The starting design was a 65-residue minibinder that laid two helices against a mostly helical face of a DinB-like domain-containing protein from Lewinellaceae.

Target sequence: MQYPIGQFILPELSIAAENRLAYVREIGELPASFAAAALELKARGKLDATYRPGGWTARQVIHHVLDSHVNAYVRHKRILTEEHPTLVPYDEKRWAELPDVTAVPVQSSLDALRGLHLRWSVLLATCTDAQWMRTAYHGGAGVDYRLDQLAAQYAWHGKHHLGHLRVILGEAI

Starting design: SEKEREEIKRILQLLLASAMVAKSEAQQALEDAGGNEEEKKALKKLIEQLETLQSILEKMIVAYS

On the binder's first helix, L16, M20 and S24 rested on a largely nonpolar strip formed by target L118, S121 and A125. Around them, binder K9, K23 and E31 formed salt bridges with target D129, E29 and R114, while Q13 and Q28 added hydrogen bonds. On the second helix, binder E58 paired with target R25, and I61 and V62 covered target A17, E18 and L21.

All structures and outcomes here are model predictions, untested by experiment. Each mutant was built on the running best, initially the starting design, and every edit refers to the binder.

## Mutant 1

In K9->Y + A17->M + S24->M, the old lysine had paired with target D129, the alanine had grazed V122 and T126, and the serine had rested on L118. Predicted binding deteriorated. Both methionines lay against the target, but the tyrosine formed no salt bridge, and the added packing apparently did not compensate.

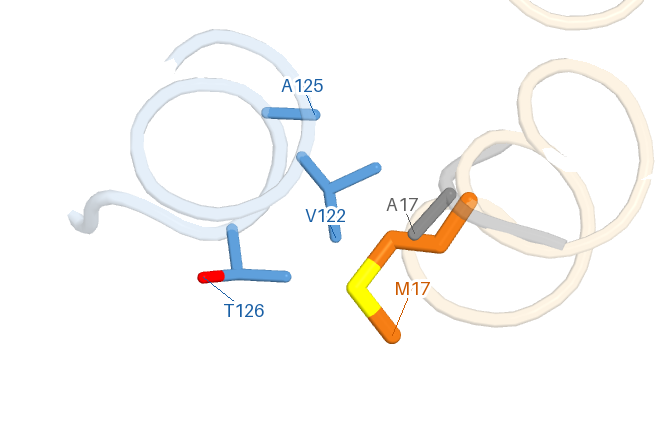
Binder A17->M beside target V122, A125 and T126, with the old side chain gray, the new one orange and target residues blue. Here and below, any dashes link polar atoms that lie close in one sampled model; some don't hold up in repeat predictions, and the text doesn't count them.

## Mutant 2

Q13->Y + A17->V + Q54->E replaced a glutamine hydrogen-bonded to the backbone of target C127, the alanine near V122, and a glutamine brushing R25. Against the running best, it lost on predicted binding by a wide margin. The tyrosine leaned on target A125 without that hydrogen bond, and the glutamate approached target E29, where like charges may have repelled.

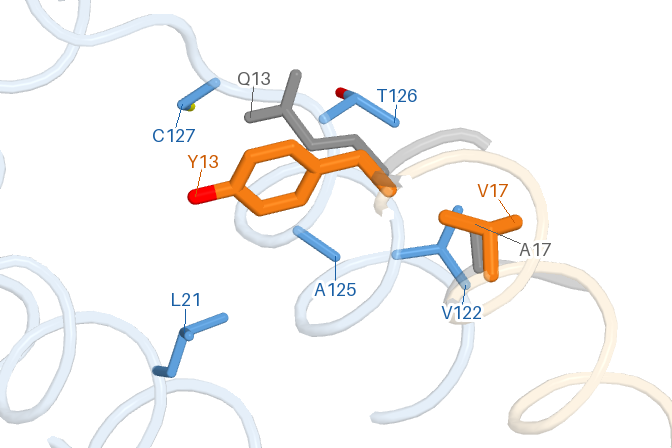
Binder Q13->Y + A17->V with target L21, V122, A125, T126 and C127.

## Mutant 3

K9->F + Q54->M + V62->A altered the partner of target D129, the glutamine near R25, and the valine covering target A17 and E18. The predicted effect was weaker binding. The methionine still only skimmed R25, and neither phenylalanine nor alanine held a lasting contact, so both ends of the interface probably loosened.

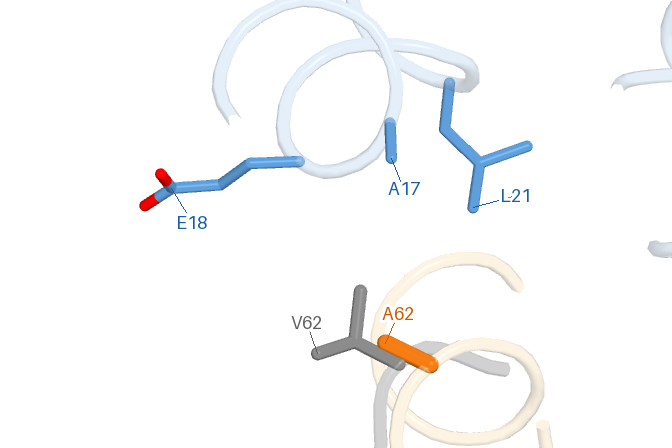
Binder V62->A with target A17, E18 and L21.

## Mutant 4

I11->S + E51->D + S55->T changed three residues that lacked stable target contacts. This variant was predicted to associate more readily and became the running best. The aspartate formed a salt bridge with target R25, despite lying near E29, and the threonine hydrogen-bonded to the same arginine. Arginine can engage several oxygen atoms at once, which plausibly explains the gain. The new serine stayed off the target.

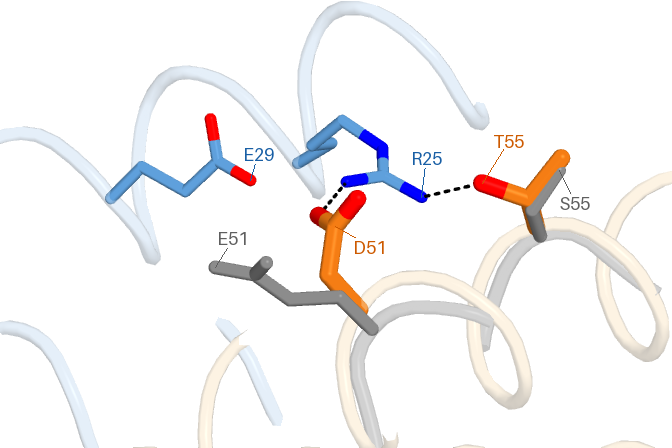
Binder E51->D + S55->T with target R25 and E29.

## Mutant 5

K9->H + S24->I + E58->Q replaced the salt-bridge partners of target D129 and R25, along with the serine on L118. Introducing these edits lowered the predicted affinity. The glutamine hydrogen-bonded to the backbone of target L21 and the isoleucine stayed on L118, but both salt bridges vanished, suggesting that charge mattered.

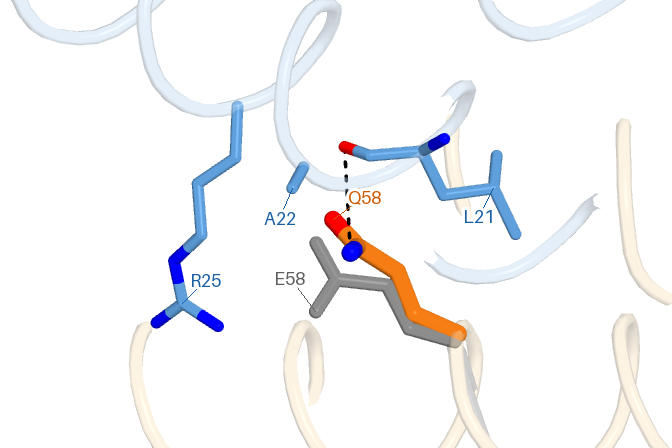
Binder E58->Q with target L21, A22 and R25.

## Mutant 6

In M20->I + K40->R + L50->N, only the methionine had engaged the target, spanning V24, S121, V122 and A125. Predicted binding remained comparable, and the running best was retained. The isoleucine covered just V122, yet binder V62 regained contact with target A17, perhaps offsetting the loss.

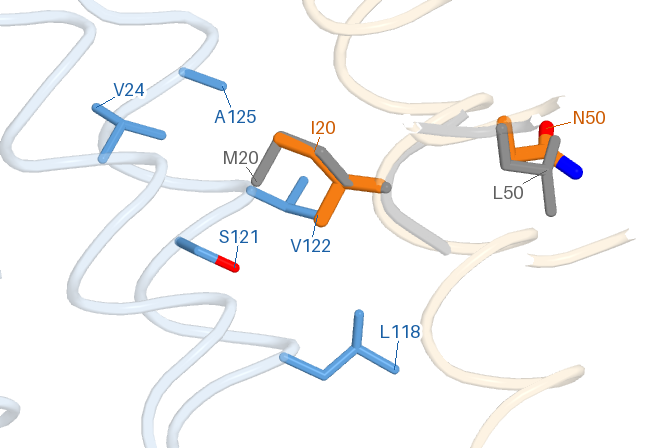
Binder M20->I + L50->N with target V24, L118, S121, V122 and A125.

## Mutant 7

A17->N + Q28->Y + T55->S changed the alanine near target V122, the glutamine against R114, and the threonine bonded to R25. The mutant lost to the running best on modelled binding. All three replacements made contacts, including hydrogen bonds from tyrosine to R114 and serine to R25. However, packing on target V24 and L21 diminished elsewhere, hinting at a poorer overall fit.

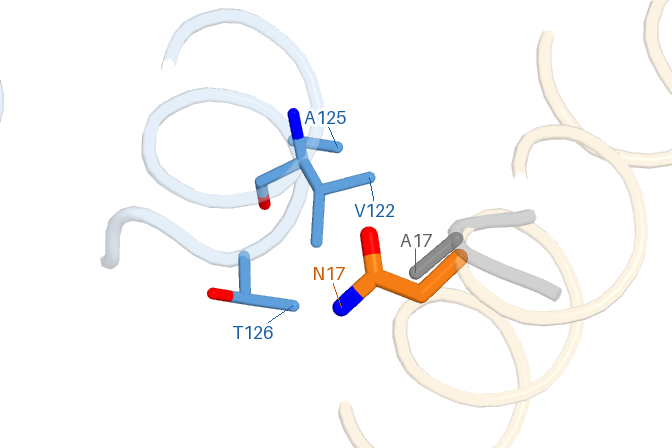
Binder A17->N with target V122, A125 and T126.

## Mutant 8

M20->V + D51->E + Q54->E altered the methionine on the target's nonpolar strip and two residues against R25. The computed effect was much weaker binding. Valine scarcely reached the strip. The salt bridge to R25 passed from binder position 51 to 54, but both glutamates lay near target E29, so poor packing and repulsion may have combined.

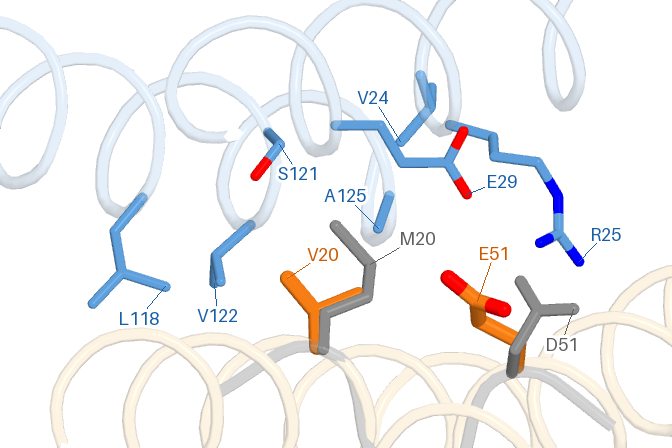
Binder M20->V + D51->E with target V24, R25, E29, L118, S121, V122 and A125.

## Mutant 9

Q28->S + E31->Y + I61->V replaced two partners of target R114 and the isoleucine on L21. The variant was expected to associate about as readily as the running best and was not adopted. The tyrosine moved onto target L39, the serine only brushed R114, and the valine still covered L21. The salt bridge to R114 therefore seemed dispensable.

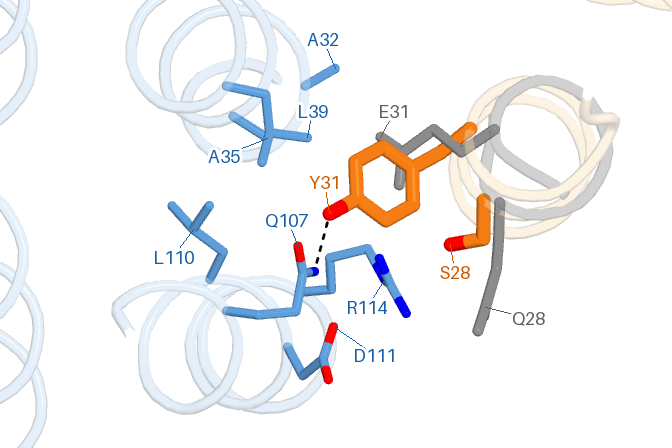
Binder E31->Y + Q28->S with target A32, A35, L39, Q107, L110, D111 and R114.

## Mutant 10

E6->A + E48->K + Q54->M changed two glutamates with no persistent target contact and the glutamine resting on R25. Introducing them raised the predicted affinity, and all three were carried forward. The methionine also rested on R25, and no contact was gained to explain the result. A less negative binder, or a greasier surface against the arginine, may have helped.

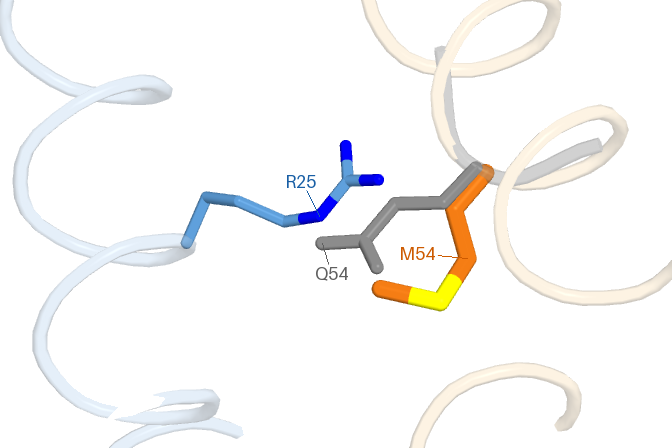
Binder Q54->M with target R25.

## Mutant 11

Q13->E + L16->Y + D51->E replaced the glutamine bonded to target C127, a leucine grazing L21 and A125, and the aspartate bonded to R25. Predicted binding deteriorated sharply. Both hydrogen bonds disappeared, the tyrosine made only glancing contacts, and binder M20 lost its packing on target V122 and A125. Glutamate lacks glutamine's hydrogen-bond donor, a possible reason for the loss at C127.

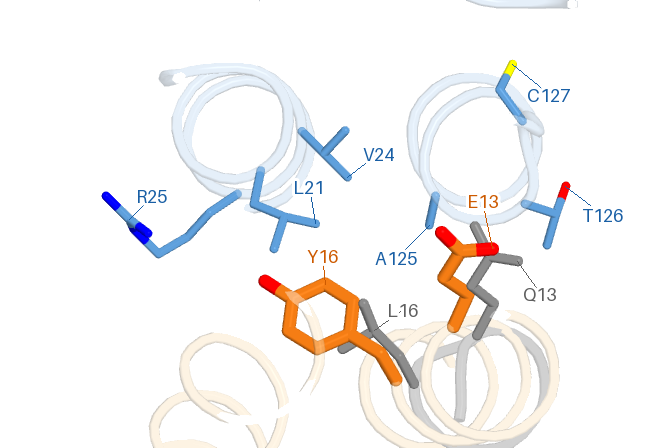
Binder Q13->E + L16->Y with target L21, V24, R25, A125, T126 and C127.

## Mutant 12

In K9->V + L57->Y + S65->T, the lysine had paired with target D129, the leucine had no regular partner, and the serine had skimmed target A17. Against the running best, the mutant was expected to lose heavily on binding. None of the replacements held a contact, and the binder shifted on the target, possibly because the lysine had anchored one end.

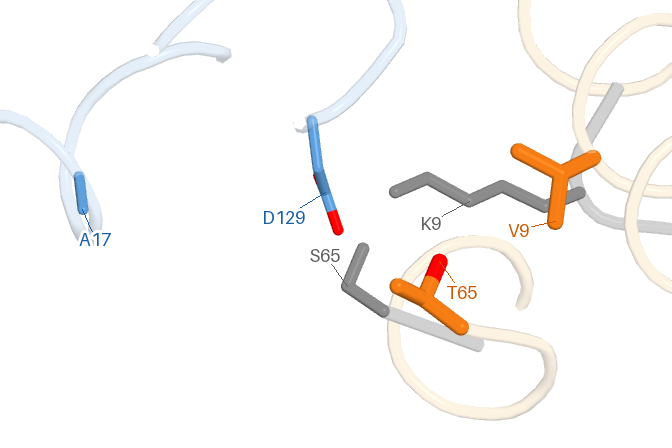
Binder K9->V + S65->T with target A17 and D129.

## Mutant 13

L15->K + E31->A + M54->W changed a leucine off the interface, the glutamate paired with target R114, and the methionine on R25. The predicted effect was stronger binding, making this the running best. The tryptophan lay against R25, and binder E58 regained its packing on target L21, while the new lysine and alanine held no contacts. An aromatic ring suits arginine's flat, charged tip, although the tryptophan's contribution was not isolated.

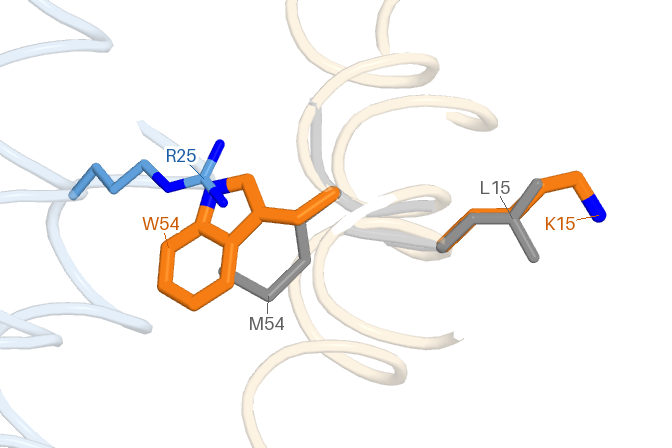
Binder M54->W + L15->K with target R25.

## Mutant 14

A17->R + M20->V + V62->A replaced the alanine near target V122 and T126, the methionine across S121, V122 and A125, and the valine on E18. The variant was predicted to associate far less readily. Although the arginine lay on V122 and T126, the new valine kept only V122 and the new alanine lost contact. Shortening two nonpolar side chains probably cost too much packing.

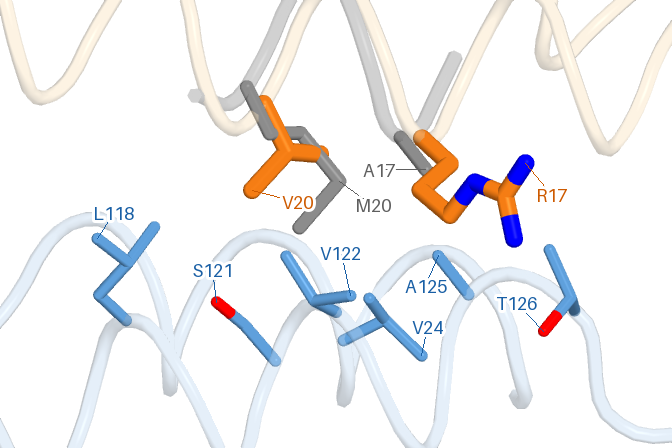
Binder M20->V + A17->R with target V24, L118, S121, V122, A125 and T126.

## Mutant 15

K9->Q + R10->K + T55->V altered the partner of target D129, an arginine hydrogen-bonded to the backbone of T126, and the threonine bonded to R25. These edits lowered the predicted affinity. All three interactions disappeared, as did the bonds from binder D51 to R25. Valine has threonine's shape without its hydroxyl, which may have supported that network.

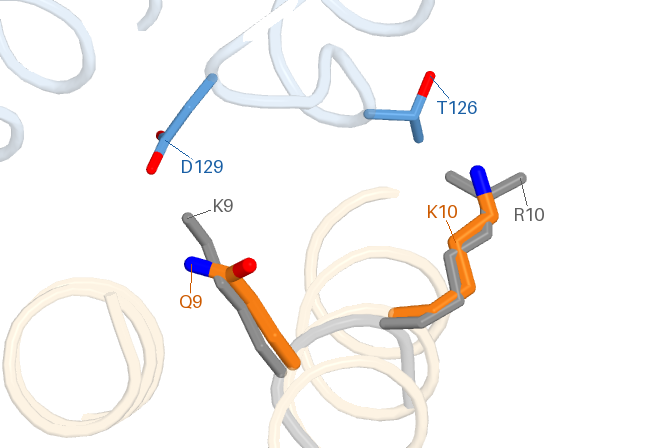
Binder R10->K + K9->Q with target T126 and D129.

## Mutant 16

R10->K + M20->L + I61->L made conservative changes to residues contacting target T126, the nonpolar strip and L21. Predicted binding deteriorated. The lysine kept the backbone hydrogen bond and both leucines made contact, though position 20 no longer covered target A125. Binder D51, T55 and E58 each lost a bond to target R25, suggesting that small changes in shape could disturb polar contacts elsewhere.

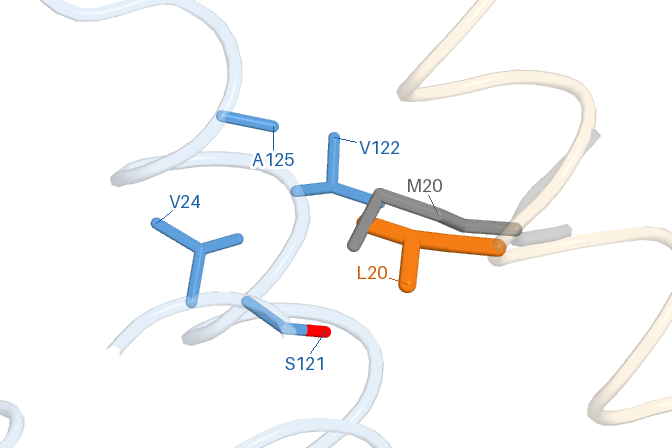
Binder M20->L with target V24, S121, V122 and A125.

## Mutant 17

R10->Q + A17->G + D51->L replaced the arginine bonded to target T126, the alanine near V122, and the aspartate paired with R25. The mutant lost to the running best on computed binding. The glutamine disengaged, the leucine merely grazed R25 and E29, and binder K23 lost its salt bridge to E29. Removing the acid near E29 evidently did not repay these losses, and glycine may also have loosened the helix.

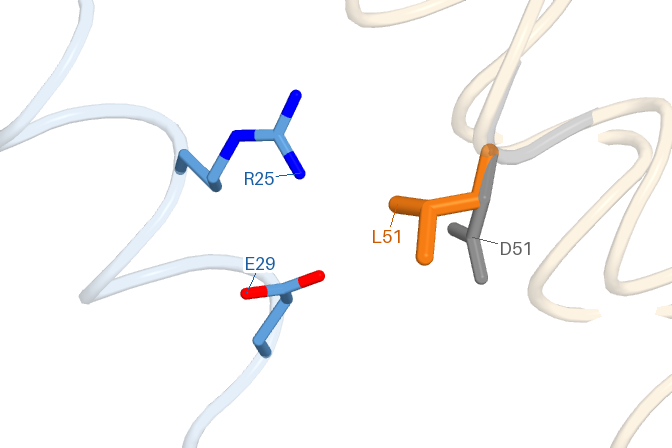
Binder D51->L with target R25 and E29.

## Mutant 18

S24->N + Q28->F + E58->I changed the serine on target L118, the glutamine bonded to R114, and the glutamate against L21 and R25. The modelled effect was much weaker binding. Each replacement still packed against the target, but the bonds to R114 and R25 were lost, along with hydrogen bonds from binder D51 and T55. Packing alone seemed a poor substitute around R25.

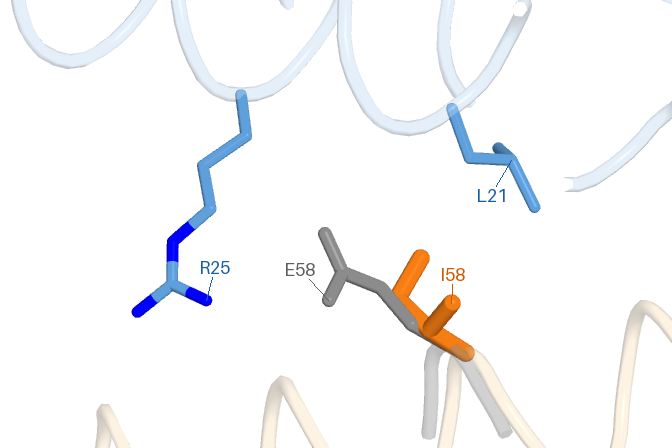
Binder E58->I with target L21 and R25.

## Mutant 19

W54->Q + E58->T + V62->Y replaced two partners of target R25 and the valine on E18. The variant was expected to associate far less readily. The tyrosine covered target A17 and E18 and the threonine stayed on L21, but R25 lost both the aromatic ring and a salt bridge, the probable cause.

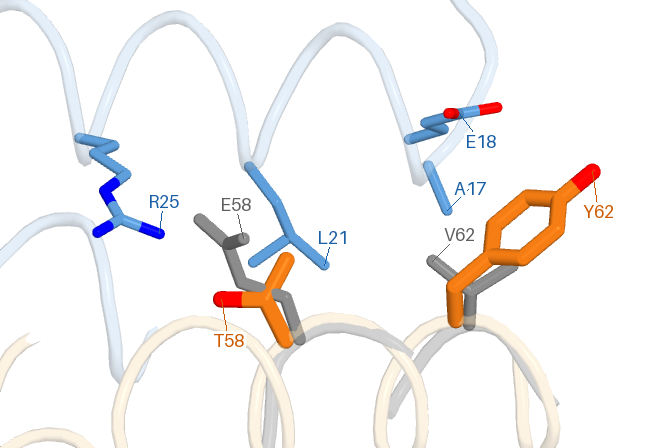
Binder V62->Y + E58->T with target A17, E18, L21 and R25.

## What the predictions favor

The best design overall was mutant 13, predicted to bind far better than the start, with a confidently modelled interface. It carried E6->A + I11->S + L15->K + E31->A + E48->K + E51->D + Q54->W + S55->T.

Final design: SEKERAEIKRSLQLKLASAMVAKSEAQQALADAGGNEEEKKALKKLIKQLDTLWTILEKMIVAYS

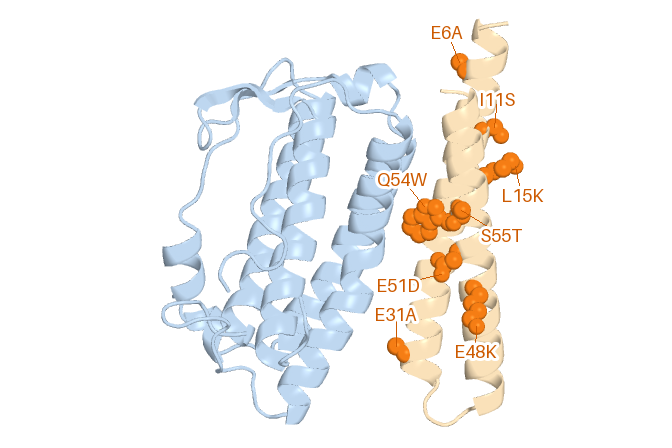
The whole final complex, with the target pale blue, the binder pale orange and side chains differing from the start as orange spheres.

Because edits came in threes, preferences at single positions remained inferences. Above all, the predictions favored surrounding target R25 with a short acid at binder position 51, tryptophan at 54, threonine at 55 and glutamate at 58. They also favored binder K9 against target D129, R10 and Q13 against the backbone of T126 and C127, and K23 against E29.

The nonpolar strip was best served by binder M20, though isoleucine was tolerated, flanked by the small A17 and S24. On the second helix, isoleucine or valine at 61 and valine at 62 suited target L21 and E18. The salt bridge to target R114 appeared optional.

The changes to avoid, judging from the mutants that carried them, were removing the charge at binder position 9 or 58, replacing Q13, enlarging 17 or 24, placing an aromatic at 28, shortening 20 or 62, and introducing glutamate at 51 or 54, close to target E29.